# Mutations in an antibody Fv designed against the protease Prp

The target is the ribosomal processing cysteine protease Prp from Butyrivibrio.

Target sequence: MTNIIFYRKSGDIIGFQSKGHAGHGMRGTDVVCASVSALIINTINSIEKLTHDKFDENINDRRAIIEFQIDGAVSNESELFFKSLELGLTEIARDYPGNVSIKYRDY

Starting Fv, with heavy (HC) and light (LC) chains each numbered sequentially: VH: QVELVQSGAEVKKPGESLKISCKGSGYTSRDSTIGWVRQAPGKGLEWMGEINIIFNDKWYSPSFQGQVTISADKSISTAYLQWSSLKASDTAMYYCARLDYEEMVYLYWGQGTLVTVSS VL: DIALTQPASVSGSPGQSITISCTGTSSDVEYDYDISWYQQHPGKAPKLMIYEDSKRASGVSNRFSGSKSGNTASLTISGLQAEDEADYYCSSYDIFRSAAVFGGGTKLTVL

Folding the sequences together gives this model.
């Protein structure tokens, strides 16, 4: 199972955390994990390459941990990238409810 | 290279507030998680909670949720543990420890802060 | 949620080998966990000895070894010495909960 937490401030997404299942989840979910990872990586890369926003990130591939947060004001472009990520992950979680969990943490 | 220095011992009365500190050096976003561990006299280690100083992301043990406040000031590389109203049962040694992000273990420990709460 | 159970005490004579057990119980059967071991001398902070069930931390004597079988981890100290007299804690970190747990601790007495 992949656990997603979106960080929000005043209703706007400012970052997220993604953690895979520690004991290595059941085999046969590789397609879902790959889809989630592709959306997350594309979002991080899009913010890095296509905006001027400053951010902090923490990636541990071995432990399947990704943490990402905008440092300071969130641009309109980054807000759209976060909403796109939220949309894509929500669709995957709907189709695979045992494999993806989405939660929110408010500032 | 990594050193955690905790604030000095405290002697307090029940009902008083207290904030103790744990200052580190060389924090990166990867290695910025500080855990707090309580040890009552003659008792074992109890995990209280943790904070990532850079992300300001905090987690509490259910036993300590609502009982203490964990916070940080990343500008001075310092984590805090705070009580609004101390009880005699808060008498303990309090350790901070830095989580090694690669192995998920507490590799570096502060020296401890003894908190004594008595009338 | 993982609970770790250790014996309250163990004892041995100098030169002997002793084993400290740590038995995990979990309500999450989909979860496999790593055990770490910490040594604590009186008045001192804990020191990491073993991680990932069996790997020694830097600077730890090869007299200390760890293993895990099923839900029970073991710390073995061979060639027991007086300075090994301490409290020993097993621990596990739950990545998903961002939370650690410690066993109740085992007092090792060297007689």
């Amino acid at each position: 199972m992949t656990n997603i937490i979106f960080y929000r401030k005043s209703g706007d997404i400012i970052g997220f955390q993604s953690k895979g299942h520690a004991g290595h989840g059941m085999r046969g979910t590789d397609v879902v994990c790959a889809s989630v990872s592709a959306l997350i990586i594309n979002t991080i890369n899009s913010i890095e390459k296509l905006t001027h926003d400053k951010f902090d990130e923490n990636i541990n591939d071995r432990r399947a941990i990704i943490e990402f947060q905008i440092d300071g004001a969130v641009s309109n472009e980054s807000e759209l990238f976060f909403k796109s990520l939220e949309l894509g992950l929500t669709e995957i979680a709907r189709d695979y409810p045992g494999n993806v969990s989405i939660k929110y943490r408010d500032y | 290279q990594v050193e955690l220095v905790q604030s000095g011992a405290e002697v307090k009365k029940p009902g008083e507030s207290l904030k103790i500190s744990c200052k580190g050096s060389g924090y990166t976003s990867r290695d910025s998680t500080i855990g707090w561990v309580r040890q009552a006299p003659g008792k074992g280690l109890e995990w209280m909670g943790e904070i990532n100083i850079i992300f300001n992301d905090k987690w509490y043990s259910p036993s300590f949720q609502g009982q203490v406040t964990i916070s940080a000031d990343k500008s001075i590389s310092t984590a805090y543990l705070q009580w609004s109203s101390l009880k005699a049962s808060d008498t303990a040694m309090y350790y901070c420890a830095r989580l090694d992000y690669e192995e998920m273990v507490y590799l570096y420990w502060g020296q401890g802060t003894l908190v004594t709460v008595s009338s | 949620d993982i609970a770790l159970t250790q014996p309250a005490s163990v004892s041995g004579s100098p030169g002997q080998s002793i084993t400290i057990s740590c038995t995990g119980t979990s309500s999450d059967v989909e979860y496999d966990y790593d055990i770490s071991w910490y040594q604590q001398h009186p008045g001192k902070a804990p020191k990491l000895m073993i991680y990932e069930d069996s790997k020694r931390a830097s600077g730890v004597s090869n007299r200390f070894s760890g293993s895990k079988s099923g839900n029970t981890a073991s710390l073995t100290i061979s060639g027991l010495q007086a300075e090994d007299e301490a409290d020993y804690y097993c621990s596990s970190y739950d990545i998903f909960r961002s939370a650690a747990v410690f066993g109740g601790g085992t007092k090792l007495t060297v007689l």

All structures and binding outcomes here are computational estimates, and none has been measured.

## HC Phe55Asn

In the starting design, which serves as the initial baseline, HC Phe55 of CDR-H2 rests against target strand residues Asp56, Glu57, Asn58, Glu67, Phe68 and Gln69. Replacing it with asparagine is expected to weaken the complex greatly. The variant cannot be placed reliably on the target, so its contacts are unknown. A small polar amide probably cannot cover the broad surface that the phenyl ring occupies.

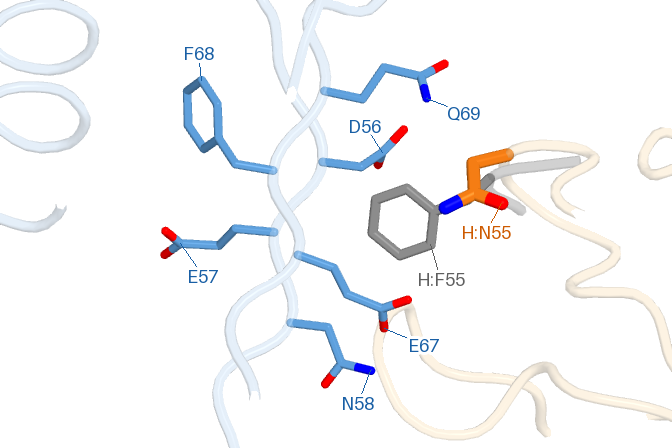
HC Phe55Asn overlaid on the baseline pose, with the old side chain in gray, the new one in orange, and target Asp56 to Asn58 and Glu67 to Gln69 in blue. Here and below, any dashes link polar atoms that lie close in one sampled model; the text goes by what most predictions agree on, which may be fewer bonds.

## HC Glu103Thr

HC Glu103, in CDR-H3, forms salt bridges with the helical target residues Arg62 and Arg63, and its backbone hydrogen-bonds to Arg63. In silico, threonine here should lower affinity, and the baseline stands. No dependable binding geometry emerges. Threonine is short and neutral, so the likely cost is the loss of charge pairing with the arginines.

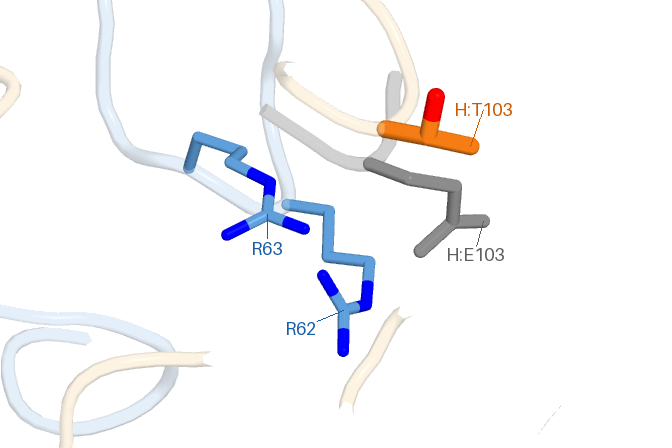
HC Glu103Thr beside target Arg62 and Arg63.

## LC Glu52Trp

This mutation puts tryptophan in place of LC Glu52, a CDR-L2 residue salt-bridged to target Arg62. The variant is predicted to be a far weaker binder than the baseline and is set aside. Its position on the target is uncertain. The indole both removes a negative charge and adds considerable bulk near the arginine, and either change could be responsible.

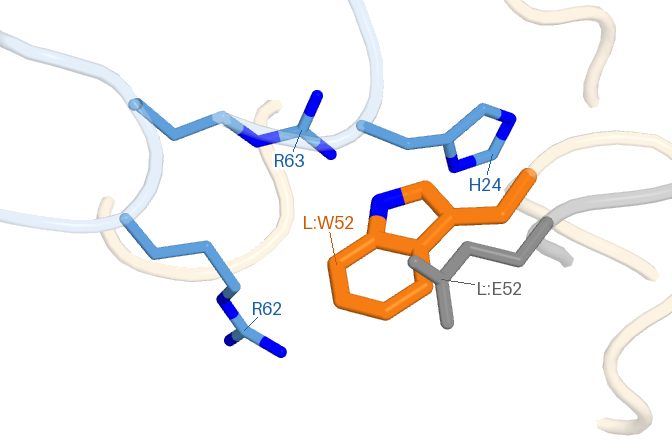
LC Glu52Trp with target His24, Arg62 and Arg63.

## LC Glu30Gln

LC Glu30, in CDR-L1, makes no consistent contact with the target and is changed to its neutral counterpart, glutamine. Computed affinity is roughly maintained, and the baseline keeps glutamate. Glutamine finds no lasting partner either, which suggests that the charge at this position matters little to the interface.

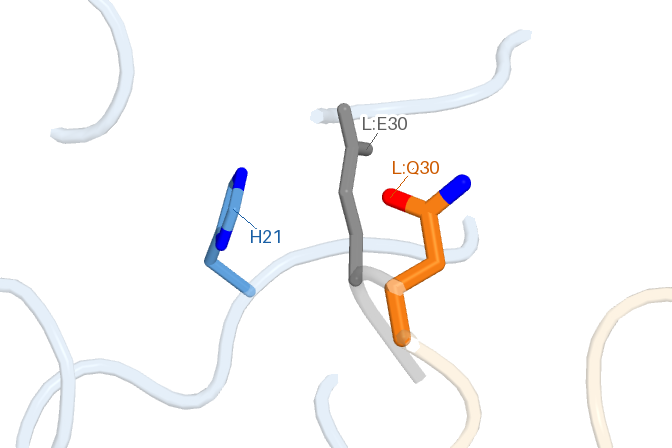
LC Glu30Gln shown with target His21.

## HC Phe55Thr

Threonine replaces the HC Phe55 ring that lies across target Asp56 to Asn58 and Glu67 to Gln69. Once it is introduced, the modelled interaction weakens sharply, so phenylalanine stays. The complex has no trustworthy geometry. Threonine offers a methyl group but, like asparagine, seems too small and polar to stand in for a flat aromatic face.

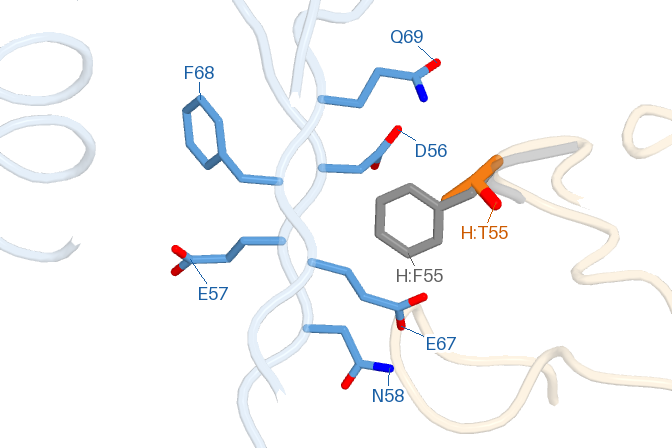
HC Phe55Thr overlaid on the baseline pose, with target Asp56 to Asn58 and Glu67 to Gln69.

## HC Asn56Tyr

HC Asn56, in CDR-H2, only grazes target Tyr107. Introducing tyrosine at this position decreases predicted affinity, and the mutation is not kept. No reliable pose is available, and the marginal original contact does little to explain the result. The larger ring may crowd the interface, or the loop may depend on backbone angles that asparagine adopts more readily.

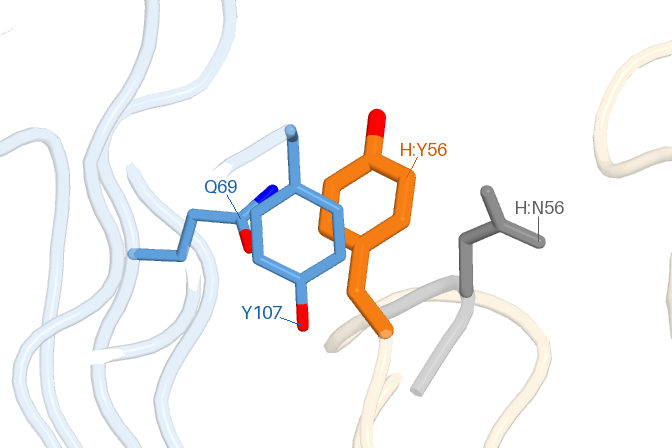
HC Asn56Tyr with target Gln69 and Tyr107.

## HC Glu102Asp + HC Glu103Arg

In CDR-H3, HC Glu102 is shortened to aspartate while HC Glu103 becomes arginine. The backbone of HC Glu102 hydrogen-bonds to target Arg62 and Arg63, the residues with which HC Glu103 forms salt bridges. The pair is expected to weaken the complex, and neither mutation is retained.

How this variant sits is unresolved. An arginine facing the target's arginines would plausibly be repelled, in keeping with the threonine result at HC 103, but the effects of the two mutations cannot be separated.

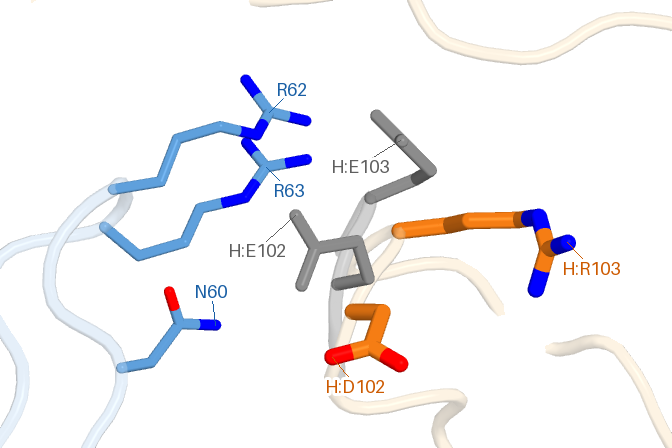
HC Glu102Asp + HC Glu103Arg with target Asn60, Arg62 and Arg63.

## LC Asp34Pro

LC Asp34, in CDR-L1, forms a salt bridge with target Arg63. In silico, substituting proline should not appreciably alter affinity, and aspartate remains in the baseline. Proline makes no persistent target contact, so the salt bridge disappears at little apparent cost. This bridge may be dispensable because HC Glu103 also pairs with target Arg63.

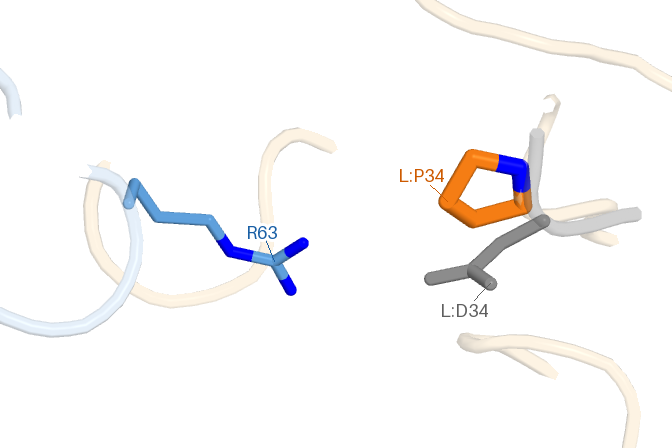
LC Asp34Pro beside target Arg63.

## HC Arg30Asn + HC Trp59Leu

HC Arg30 in CDR-H1, which leans on target Asn58, becomes asparagine, and HC Trp59 in CDR-H2, which lies against target Ile5 and Arg105, becomes leucine. The resulting binder is predicted to be much weaker than the baseline and is dropped. It adopts no well-defined pose. Both replacements are smaller and may give up useful surface contact, though neither is tested alone.

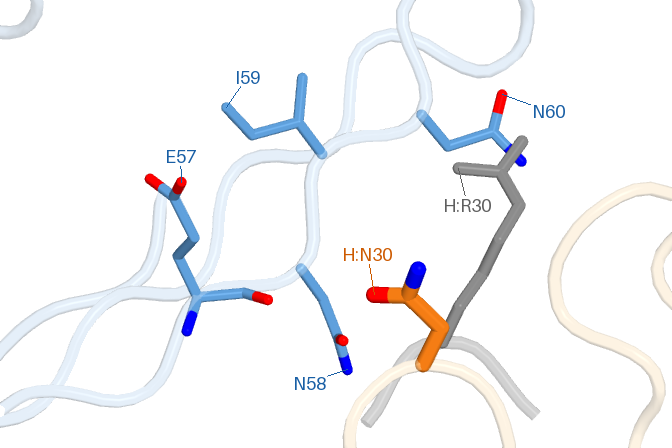
HC Arg30Asn with target Glu57, Asn58, Ile59 and Asn60.

## LC Asp32Ser + LC Ser98Tyr

Serine replaces LC Asp32 of CDR-L1, which brushes target Ala22, and tyrosine replaces LC Ser98 of CDR-L3, which hydrogen-bonds to target Lys19. Computed affinity worsens, leaving the baseline as it is. The new contacts cannot be assigned with confidence. Tyrosine carries its hydroxyl much farther from the backbone than serine does and may miss the lysine, but the lost charge at LC 32 could also contribute.

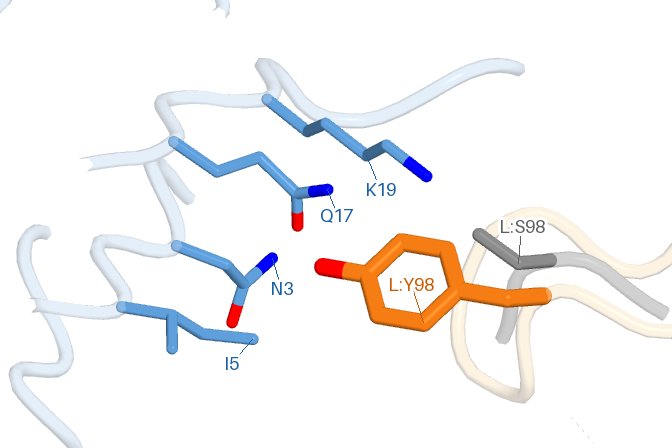
LC Ser98Tyr overlaid on the baseline pose, with target Asn3, Ile5, Gln17 and Lys19.

## HC Phe55Tyr + LC Tyr31Asp

This variant adds a hydroxyl to HC Phe55, the ring spanning the target strands around Glu57 and Phe68, and puts aspartate in place of LC Tyr31, a CDR-L1 residue with no regular target contact. Together the mutations are expected to weaken the complex severely, and both are discarded.

The binding geometry is again uncertain. The site may have no room for a hydroxyl, which would fit a narrow preference for phenylalanine. Alternatively, LC Tyr31 may support its own loop in a way that target contacts do not reveal.

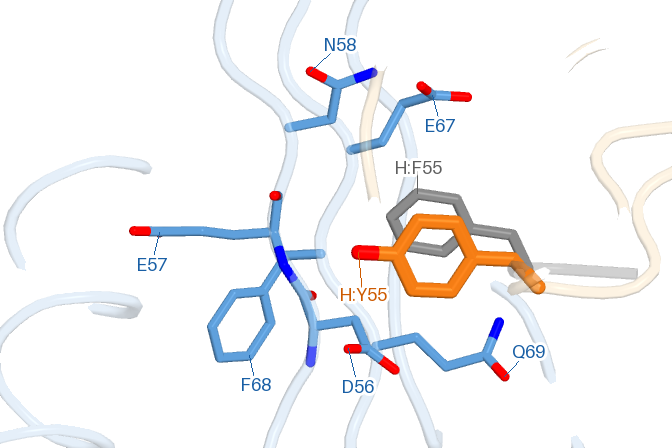
HC Phe55Tyr overlaid on the baseline pose, with target Asp56 to Asn58 and Glu67 to Gln69.

## HC Ser29Arg

HC Ser29, in CDR-H1, hydrogen-bonds to the backbone of target Glu57 and makes a backbone hydrogen bond with target Asn58. Once arginine is introduced, the predicted interaction weakens markedly, and serine is retained. No credible pose is obtained. Although acidic target residues lie nearby, a long side chain ending in a bulky, charged group may be unable to preserve this close approach to the strand.

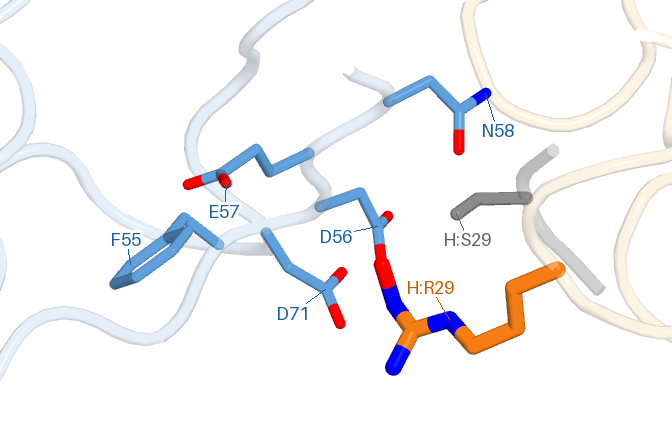
HC Ser29Arg with target Phe55, Asp56, Glu57, Asn58 and Asp71.

## HC Asp57His

HC Asp57, in CDR-H2, rests against target Tyr7, hydrogen-bonds to Tyr7 and Gln17, and forms a salt bridge with Arg105. It also sits close to the like charge of target Glu67. Introducing histidine greatly increases predicted affinity, and this variant becomes the baseline.

HC His57 nestles against target Tyr7 and Tyr107 and hydrogen-bonds to Gln69 and Tyr107, while HC Phe55 gains a backbone hydrogen bond to target Gln69. The imidazole probably suits this site because it combines aromatic contact with hydrogen bonding and avoids repulsion from target Glu67. These benefits appear to outweigh the loss of the aspartate's salt bridge and hydrogen bonds.

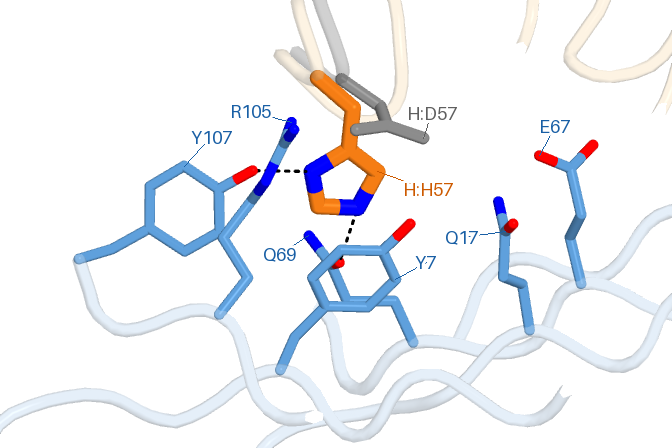
HC Asp57His among target Tyr7, Gln17, Glu67, Gln69, Arg105 and Tyr107.

## HC His57Leu

Leucine now replaces HC His57, which contacts target Tyr7 and Tyr107 and hydrogen-bonds to Gln69 and Tyr107. Computed affinity worsens substantially, so histidine is carried forward.

Leucine lies against target Tyr7 and Arg105, but its side chain cannot form hydrogen bonds. New backbone hydrogen bonds, from HC Phe55 to target Tyr107 and from HC Glu102 to target Asn60, evidently do not compensate. Since leucine is also free of repulsion from target Glu67, the advantage of histidine over it likely comes from the flat ring and its polar nitrogens.

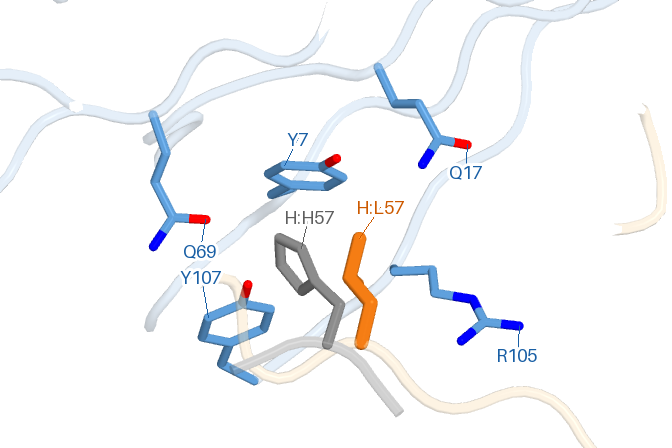
HC His57Leu among target Tyr7, Gln17, Gln69, Arg105 and Tyr107.

## LC Phe96Ile

In the current baseline, LC Phe96 of CDR-L3 contacts target Asn3, Lys19 and Gly20. With isoleucine here, the binder is predicted to be stronger, and the mutation joins HC Asp57His in the baseline.

Isoleucine stays against target Asn3 and Lys19 but no longer reaches Gly20, so the contacts alone do not account for the gain. A more compact hydrophobic side chain may simply fit more comfortably beside the lysine.

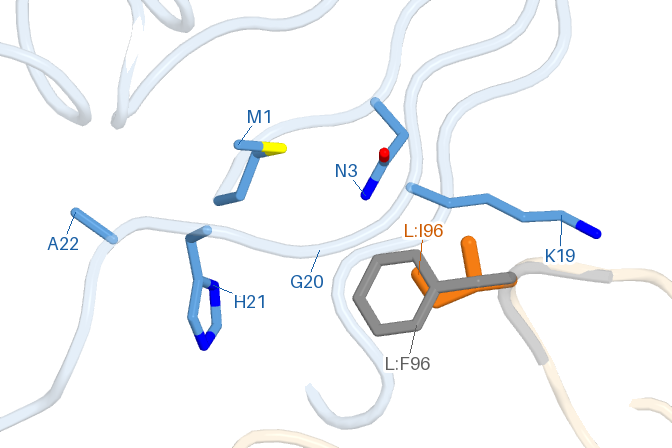
LC Phe96Ile with target Met1, Asn3 and Lys19 to Ala22.

## HC Glu102Gly

This mutation removes the side chain of HC Glu102, which in the current baseline forms a salt bridge with target Arg62 in addition to backbone hydrogen bonds with Arg62 and Arg63. Glycine is expected to weaken the complex and is not adopted.

It makes only glancing contact with target Asn60, Arg62 and Arg63. The backbone hydrogen bonds disappear along with the salt bridge, suggesting that glycine loosens CDR-H3 as well as removing a complementary charge.

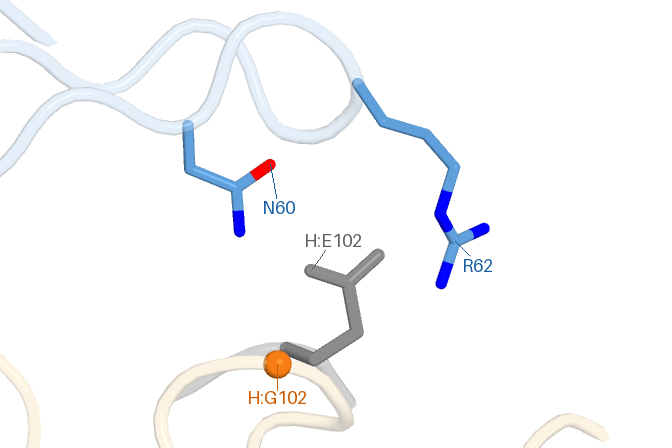
HC Glu102Gly beside target Asn60 and Arg62.

## HC Ser29Gln + LC Asp34Glu

Glutamine replaces HC Ser29, which now touches target Asp56 and hydrogen-bonds to Asn58 and the backbone of Glu57. Glutamate replaces LC Asp34, a salt-bridge partner of target Arg63. In silico, the pair should raise affinity, and both mutations enter the baseline.

HC Gln29 keeps the contact with target Asp56, the bond to the Glu57 backbone and the backbone bond with Asn58, but lacks serine's side-chain bond to Asn58. HC Arg30 also loses a backbone hydrogen bond to that residue. LC Glu34 preserves the bridge to target Arg63. These contacts do not explain the improvement. The longer side chains may reach their partners with less strain, but neither mutation can be credited individually. Because glutamine is accommodated at HC 29, the earlier arginine result probably reflects that residue's charge or still greater size.

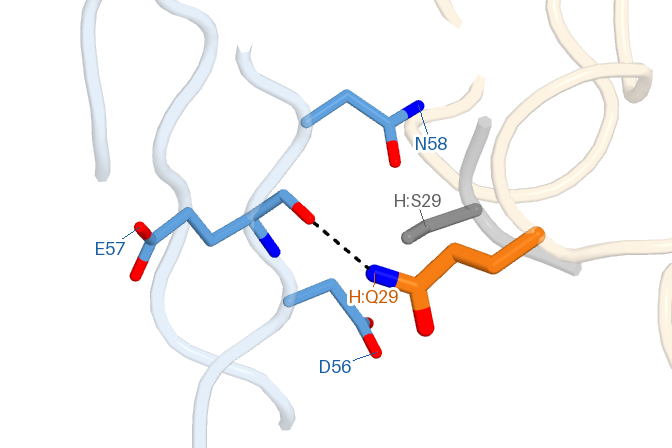
HC Ser29Gln with target Asp56, Glu57 and Asn58.

## The resulting design

The best design overall carries HC Ser29Gln + HC Asp57His + LC Asp34Glu + LC Phe96Ile. It is predicted to bind far better than the starting design, and its interface is modelled with confidence.

Final sequence: VH: QVELVQSGAEVKKPGESLKISCKGSGYTQRDSTIGWVRQAPGKGLEWMGEINIIFNHKWYSPSFQGQVTISADKSISTAYLQWSSLKASDTAMYYCARLDYEEMVYLYWGQGTLVTVSS VL: DIALTQPASVSGSPGQSITISCTGTSSDVEYDYEISWYQQHPGKAPKLMIYEDSKRASGVSNRFSGSKSGNTASLTISGLQAEDEADYYCSSYDIIRSAAVFGGGTKLTVL

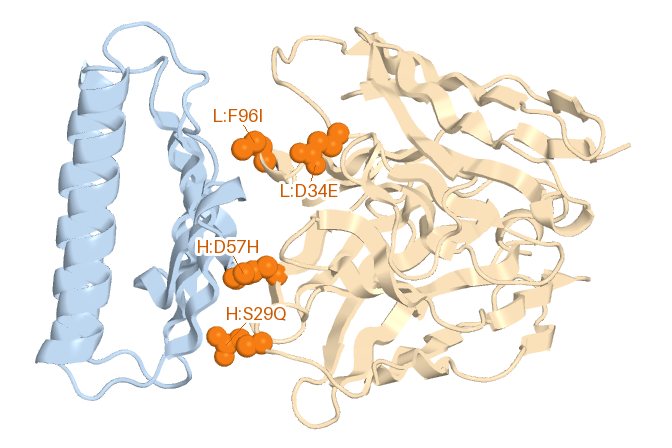
The whole final complex, with the target in pale blue, the binder in pale orange and the side chains that differ from the start as orange spheres.

## What the predictions favor against Prp

Along the target's strands, the predictions favor particular rings in CDR-H2. Phenylalanine is preferred at HC 55, where small polar residues are very costly. At HC 57, histidine engages target Tyr7, Gln69 and Tyr107 and fares far better than aspartate or leucine. Nearby, HC 29 suits a neutral hydrogen-bonding residue, serine or glutamine, against the backbone of target Glu57. HC Trp59 covers target Arg105 and appears worth keeping, although it is changed only as part of a pair.

Around target Arg62 and Arg63, the predictions favor glutamates at HC 102, HC 103 and LC 52, whereas the salt bridge from LC 34 seems optional. Beside target Lys19, isoleucine is preferred to phenylalanine at LC 96, with LC Ile95 supplying further nonpolar contact and LC Ser98 a hydrogen bond.

The changes to avoid, on these predictions, are removing or reversing the negative charges of CDR-H3, shrinking HC 55 to a polar residue, and introducing arginine at HC 29, tyrosine at HC 56 or tryptophan at LC 52.